Point mutations in a minibinder against a DUF4442 protein

The target, a DUF4442 domain-containing protein from Flavobacteriales: MNAWVAQRADKALQEARAGNPKALDRLMRVALPFNRPHRIGIIEVNEEAVKVSLPERRSNRNHLGGMHACAIATALEFSSGASVLIELGMRDYRIIMSRIEVDYLAKPQGNCTATSKRNTPEVQGLSDVLQKEGVARVQLSAALHDARGEHCAQALVHWHLKVWGNRG

The starting minibinder, 66 residues long: DEDYPDAVRVRFKHKGKIYEADVPVKDGLRKLLESSFSNDKLTLSYLDKDGRFRVVRVPAEELLKN

In silico complex, binder last:
């Protein structure tokens, strides 16, 4: 990641930690082109959580008119990944999903929100592990609710983190 | 020889009142991941004794029977 992009990412993360996710959301729409056609984006960051929008729209529907299971998984994964990036930053570490486990609990109705918690014990110890070991793995939970507040899906997201290989 | 609990004690608010209940879990509770209550349903996610990801969803009325 070049220095100009790294500086913009740091600023966007700082603003998100302060409760304004707009710059981070714009950066992620560029960085993750897969999310853009589905209108999946960060709508809220507060002290407890990161919230991601998964809108009810044609690009997110399955063949039966319901919310596509993989669109749900994408929103859950992205909310979890965003929570890690907000805590650890993007400059020194890279993050790859190694596994996602999703339970689909109810059919969503209307726009959905994927939520991942912040400041969890699992994440708070990661930078020490990464500094010591060069790699880390963490499993983080994420929840999907529809417009009625129904808990429609729950995920366990498995993250593999590595320190960037070119460290001067 | 490890003993894993077969239930989770939860507190939840339903129609303005706070309740406690024991929620059965399958195959032993190794780690509780999340507990939430919405739309009159309790959702628990956990790892069982074998490390498998599990989710249990229970309506409030079922919790209140006992």
């Amino acid at each position: 990641m070049n220095a100009w992009v790294a500086q913009r990412a740091d600023k966007a993360l700082q603003e998100a930690r302060a409760g304004n996710p707009k710059a981070l959301d714009r950066l992620m729409r560029v960085a993750l082109p897969f999310n853009r056609p589905h209108r999946i984006g960060i709508i809220e960051v507060n002290e407890e959580a990161v919230k991601v929008s998964l809108p009810e729209r044609r690009s997110n529907r399955n063949h039966l008119g319901g919310m596509h299971a993989c669109a749900i998984a994408t929103a859950l994964e992205f909310s979890s990944g965003a929570s890690v990036l907000i805590e650890l930053g993007m400059r020194d570490y890279r993050i790859i999903m190694s596994r996602i486990e999703v339970d689909y609990l109810a059919k969503p109705q209307g726009n959905c929100t994927a939520t991942s918690k912040r400041n969890t014990p699992e994440v708070q110890g990661l930078s020490d592990v990464l500094q010591k070991e060069g790699v880390a793995r963490v499993q983080l939970s994420a929840a999907l609710h529809d417009a009625r507040g129904e808990h429609c899906a729950q995920a366990l997201v498995h993250w593999h983190l590595k320190v960037w290989g070119n460290r001067g | 020889d490890e003993d894993y609990p077969d239930a989770v004690r939860v507190r939840f608010k339903h129609k303005g009142k706070i309740y406690e209940a024991d929620v059965p879990v399958k195959d032993g509770l190794r780690k509780l991941l999340e507990s939430s209550f919405s739309n009159d349903k309790l959702t628990l996610s956990y790892l069982d004794k074998d490390g498998r990801f599990r989710v249990v969803r229970v309506p409030a009325e079922e919790l209140l029977k006992n």

The site is a stretch of the target's β-strands, bordered by loops and a helix. Binder F53 and V55, on strand 5, lie across the surface around target Q154, while L33 and E34, on strand 3, meet target L156, S141 and Q154. Binder K31 pairs with the helix residue E122, and binder N39, K41 and R57 gather around the loop residue E150.

All structures here are computed rather than measured, as is every verdict on whether a mutation strengthens, weakens or preserves binding. Each mutant is made from, and compared with, the best design so far, called the template.

1. R57V has no expected effect on affinity. On strand 5, the arginine hydrogen-bonds to the backbone of target L105 and H151, leans on L105 and forms a salt bridge with E150. Valine only grazes L105. The contacts do not explain why losing so much costs so little. The template keeps R57.

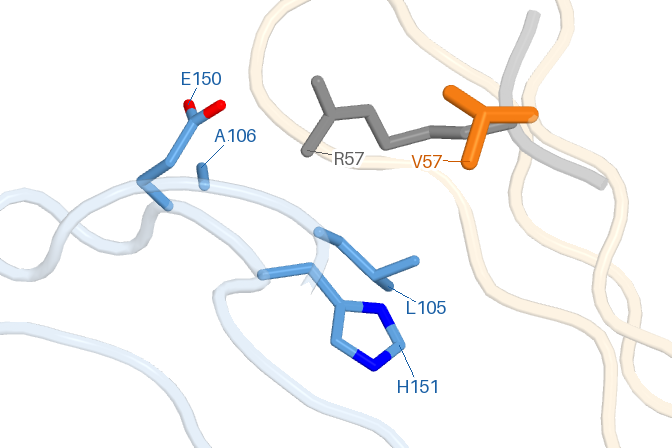
R57V beside target L105, A106, E150 and H151, with the old side chain in gray, the new one in orange and target residues in blue. Dashes in these pictures mark polar contacts in a single prediction; the text goes by what most predictions agree on, which may be fewer bonds.

2. Next to the template, the K31M mutant is predicted to bind worse. The lysine on strand 3 makes a salt bridge with target E122. Methionine has similar reach but no charge, and the mutant cannot be placed reliably on the target. Loss of the ion pair is the likely cause.

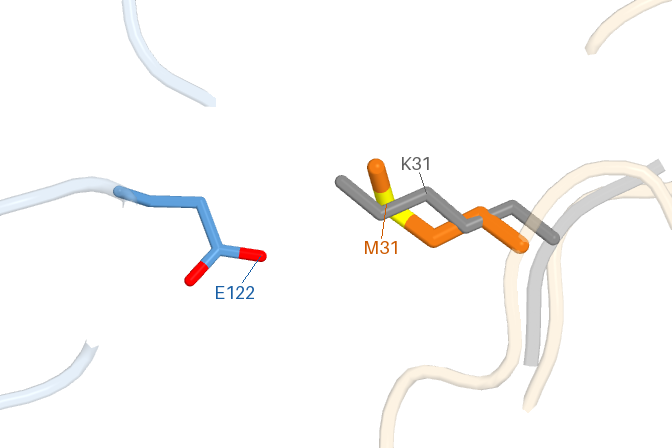
K31M beside target E122.

3. Now take K31S, which is computed to hurt binding. Serine is polar but short and neutral, so it cannot replace the salt bridge to target E122, and no convincing complex emerges. Together with methionine, this suggests that the position needs a positive charge on a long side chain.

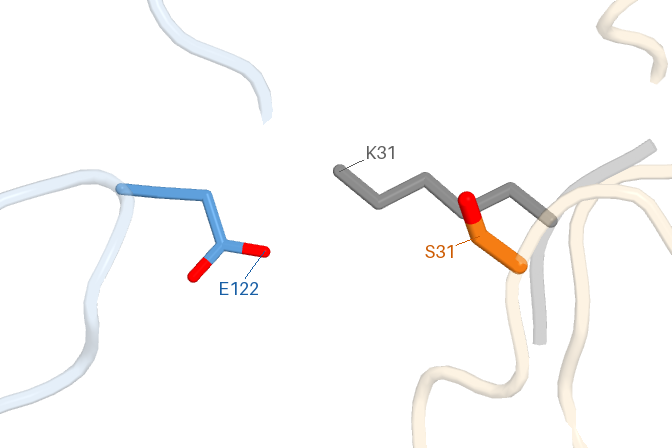
K31S with target E122.

4. The R54S mutant is predicted to be on par with the template. Although it sits between F53 and V55 on strand 5, R54 only brushes target D103, and serine makes no lasting contact. Side chains alternate faces along a strand, so this one probably points mostly away from the interface. The mutation is not kept.

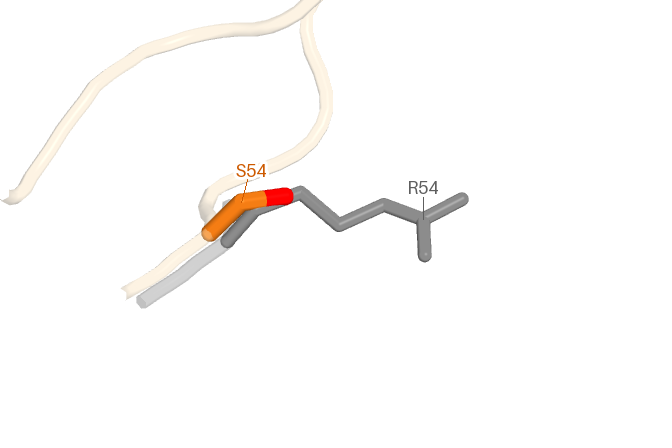
R54S, with no target residue near enough to draw.

5. L47M is a step back from the template in modelled binding. This strand 4 leucine makes only glancing contact with target Q139 and L156, yet methionine leaves the binding mode uncertain. Such light contacts do not account for the loss; the leucine may help support the binder's own structure.

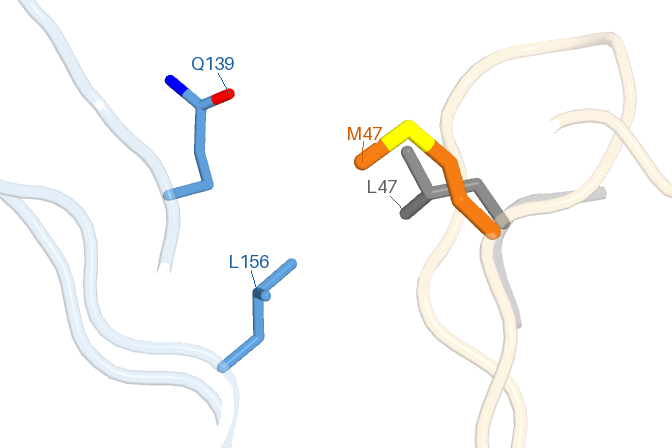
L47M near target Q139 and L156.

6. The predicted effect of F53T on affinity is detrimental. From strand 5, the phenyl ring spreads over target E101, Q154, A155 and L156. With threonine, the binder finds no well-defined position. A small, β-branched side chain presumably cannot cover the same patch.

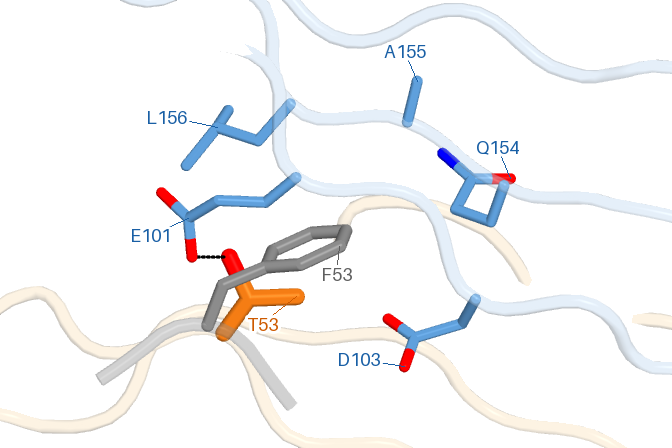
F53T among target E101, D103, Q154, A155 and L156.

7. Compared with the template, E34A is expected to bind worse. The strand 3 glutamate hydrogen-bonds to target S141 and Q154, whereas the alanine mutant yields no trustworthy arrangement. A methyl group is probably too small to engage this part of the target's sheet, by either polar contact or packing.

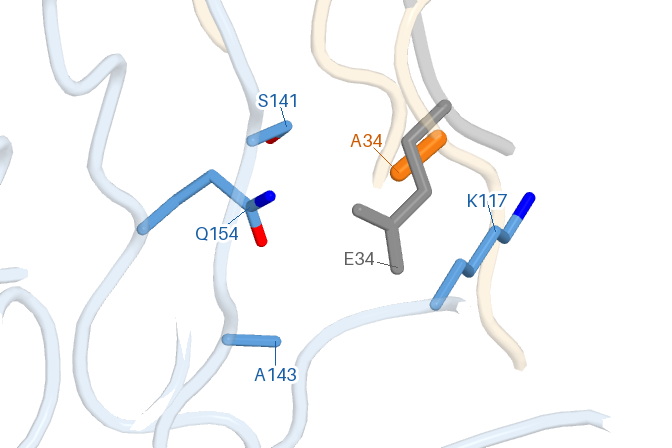
E34A facing target K117, S141, A143 and Q154.

8. Consider F53R, which is predicted to hurt binding badly. It replaces the ring lying on target E101 and Q154 to L156, and the complex is no longer well determined. Arginine might seem a natural partner for E101, but a flexible, charged side chain appears to be a poor substitute for a flat, nonpolar face.

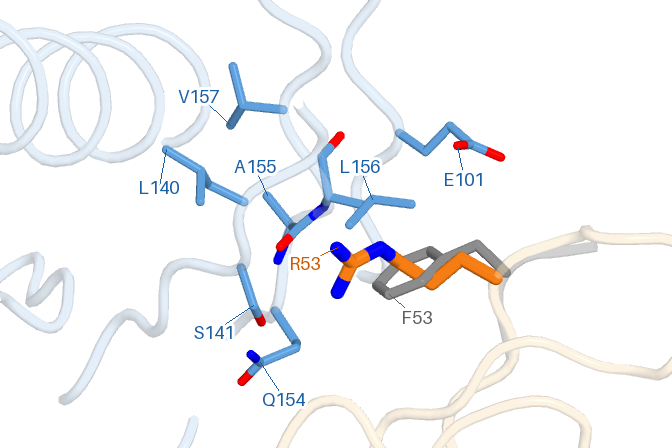
F53R laid onto the template's pose, with target residues including E101, Q154, A155 and L156.

9. S36E is predicted to bind more tightly than the template. On strand 3, serine scarcely reaches target H151. Glutamate hydrogen-bonds to both H145 and H151 and rests against them, its extra length apparently bringing a good acceptor within range of the two imidazoles. Binder T43 gives up its own hydrogen bond to H151. S36E is carried forward.

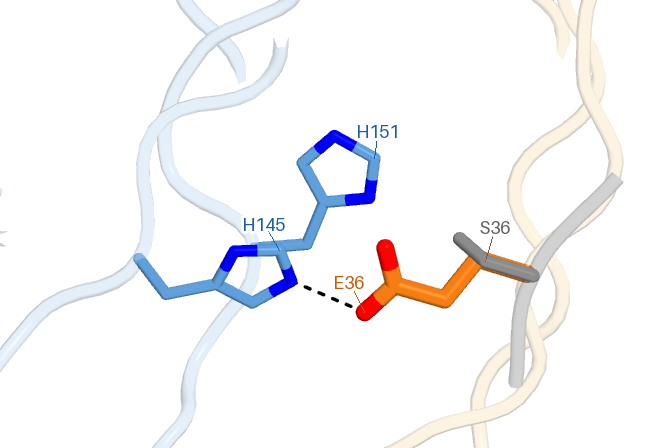
S36E with target H145 and H151.

10. F53L is strongly detrimental to computed affinity. Leucine keeps this strand 5 position hydrophobic, but the ring's packing on target E101 and Q154 to L156 gives way to an unresolved interface. Hydrophobicity alone seems insufficient, and the breadth and flatness of the ring probably matter.

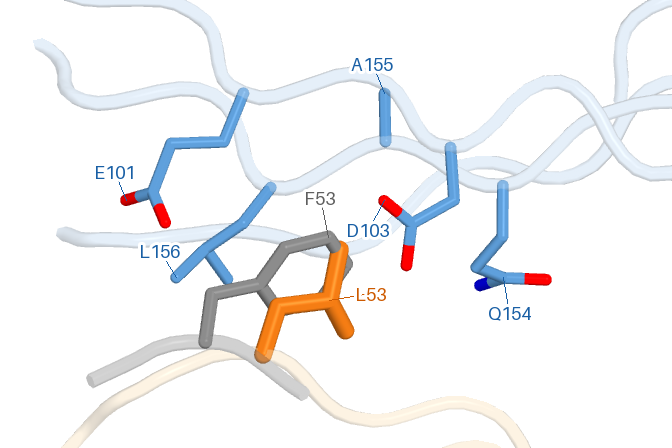
F53L against target E101, D103, Q154, A155 and L156.

11. Beside the template, S45T is modelled as a weaker binder. Serine and threonine both sit against target Q154 from strand 4, and binder E34 even gains packing with target K117. These contacts offer no explanation for the loss, though the added methyl group may fit awkwardly.

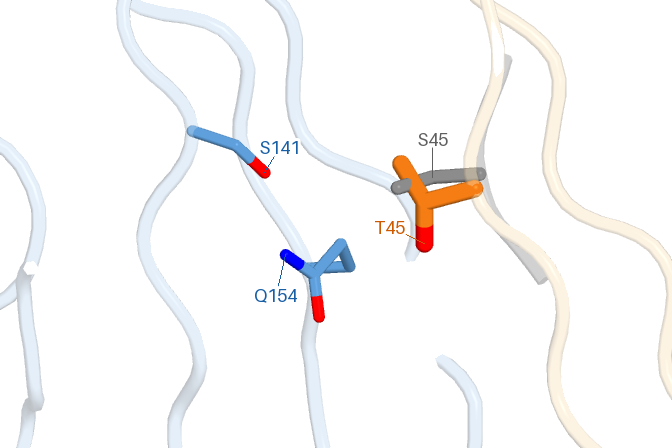
S45T near target S141 and Q154.

12. Turning to V55L, the prediction is that it hurts binding. Valine on strand 5 nestles against target D103, L105 and Q154, while the leucine mutant has no dependable placement. The space may suit a compact side chain, and valine's β-branching also tends to favor a strand.

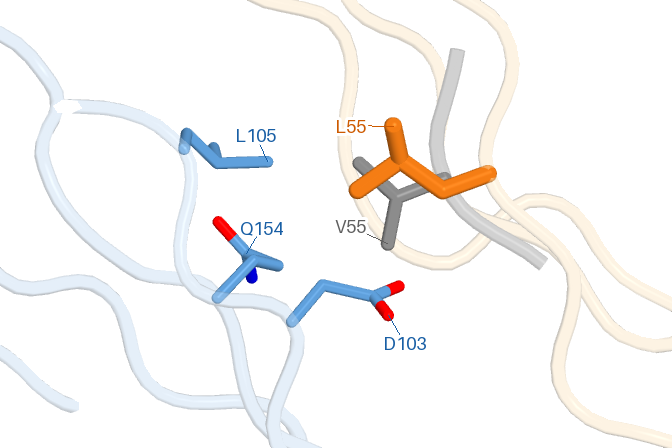
V55L beside target D103, L105 and Q154.

13. V25A comes out about level with the template in predicted binding. This binder loop position has no persistent contact with the target as either valine or alanine, which is consistent with a neutral result. V25 stays.

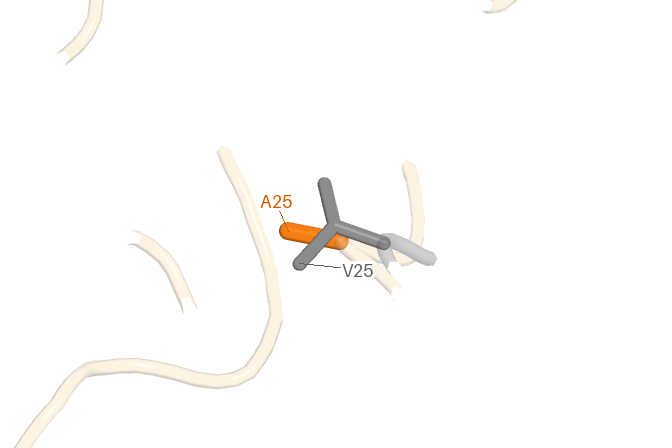
V25A, with no target residue within drawing distance.

14. E36Y is a large regression in predicted affinity. It removes the strand 3 glutamate that bridges target H145 and H151, and the mutant's position becomes too uncertain to assign contacts. Tyrosine can also hydrogen-bond, but its bulky ring and single hydroxyl probably cannot reproduce the carboxylate's geometry.

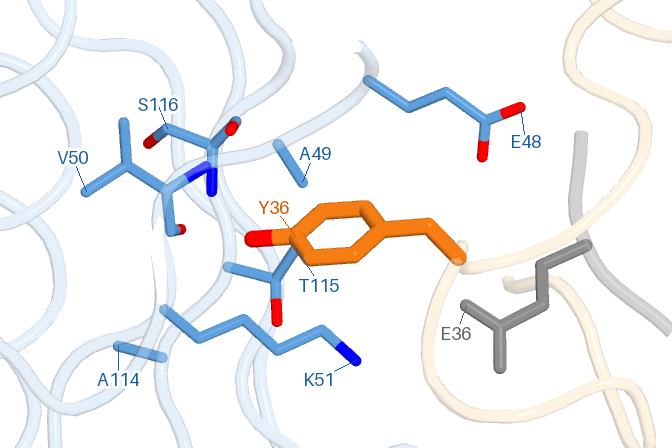
E36Y laid onto the template's pose, with target E48 to K51 and A114 to S116.

15. The expected effect of N39R on affinity is beneficial. In the template, this loop asparagine hydrogen-bonds to target E150. Arginine makes a salt bridge there, lies along R148, G149 and E150, and hydrogen-bonds to the R148 backbone. These gains seem to outweigh the nearby positive charge of R148. N39R joins S36E in the template.

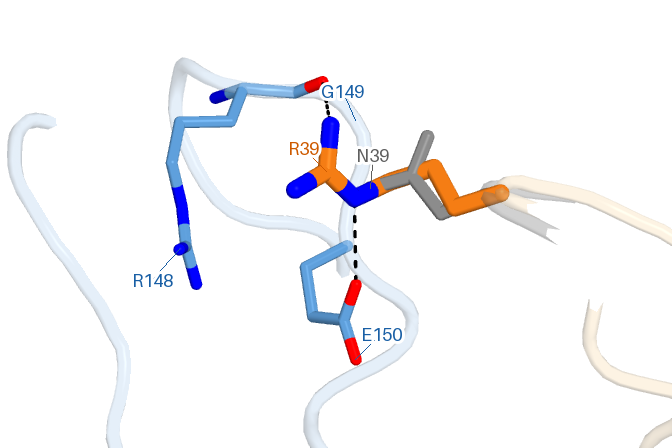
N39R alongside target R148, G149 and E150.

16. Against the new template, E34L is predicted to bind worse. By now the strand 3 glutamate packs against target K117 and S141, forms a salt bridge with K117 and hydrogen-bonds to S141 and Q154. Leucine merely skims K117, H151 and Q154, apparently surrendering the polar contacts for little packing. Nearby, binder E36 loses its packing on both target histidines and its hydrogen bond to H151, which binder T43 takes up again.

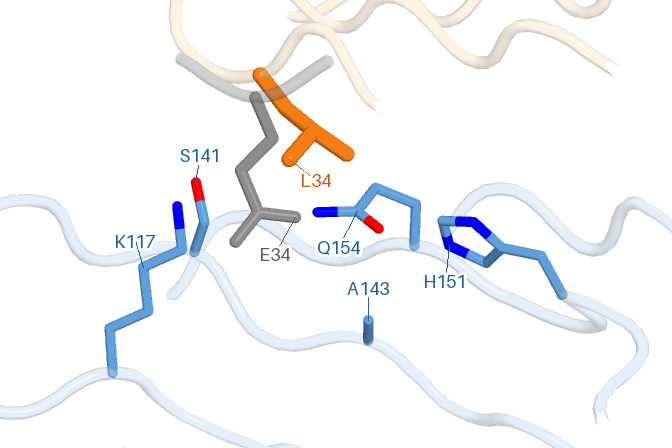
E34L among target K117, S141, A143, H151 and Q154.

17. Take F53M, which is computed to hurt binding severely. With methionine replacing the strand 5 ring over target E101 and Q154 to L156, no credible bound arrangement is found. Small polar, charged, branched and flexible nonpolar replacements have all fared worse, which points to a need for the aromatic shape.

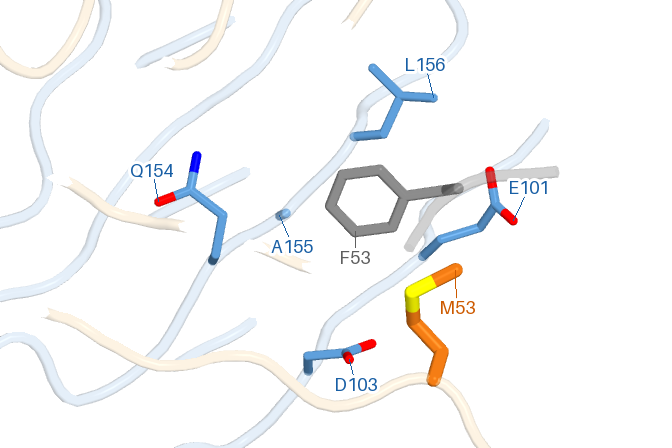
F53M laid onto the template's pose, with target E101, D103, Q154, A155 and L156.

18. E34W is predicted to bind far more tightly than the template. Glutamate's salt bridge to target K117 and hydrogen bonds to S141 and Q154 disappear, but the indole lies across K117, S141, A143 and Q154. Next door on strand 3, binder L33 regains its starting contact with target L156. Broad coverage of the sheet seems to repay the lost polar bonds, as the smaller alanine and leucine cannot. E34W is kept.

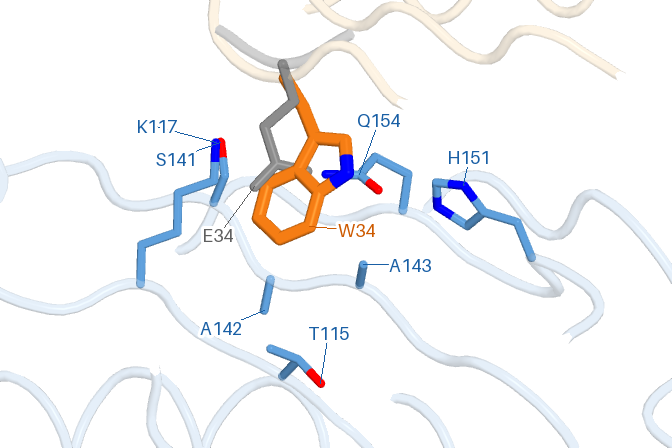
E34W with target residues including K117, S141, A143 and Q154.

The best design is E34W+S36E+N39R, which has a confidently modelled interface and is predicted to bind far better than the start. Its sequence: DEDYPDAVRVRFKHKGKIYEADVPVKDGLRKLLWSEFSRDKLTLSYLDKDGRFRVVRVPAEELLKN

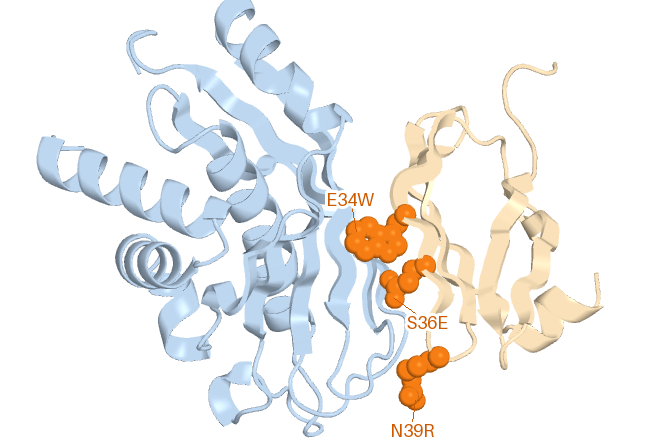
The whole final complex, with the target in pale blue, the binder in pale orange and the side chains of E34W+S36E+N39R as orange spheres.

For this target, the predictions favor two aromatic side chains laid on the sheet around Q154: tryptophan at binder position 34, covering target K117, S141 and A143, and phenylalanine at 53, covering E101, A155 and L156. Around them they favor long, charged side chains: glutamate at 36 for target H145 and H151, arginine at 39 for the E150 loop, and lysine at 31 for E122. Binder L33 and V55 add nonpolar packing, and K41, never varied, also pairs with target E150.

The predictions argue against nonaromatic replacements for binder F53, a neutral residue at 31, alanine or leucine at 34, and tyrosine at 36. Even the conservative S45T, L47M and V55L are disfavored. Positions 25, 54 and 57 each tolerate the one substitution tried, so they look like the safest places to vary.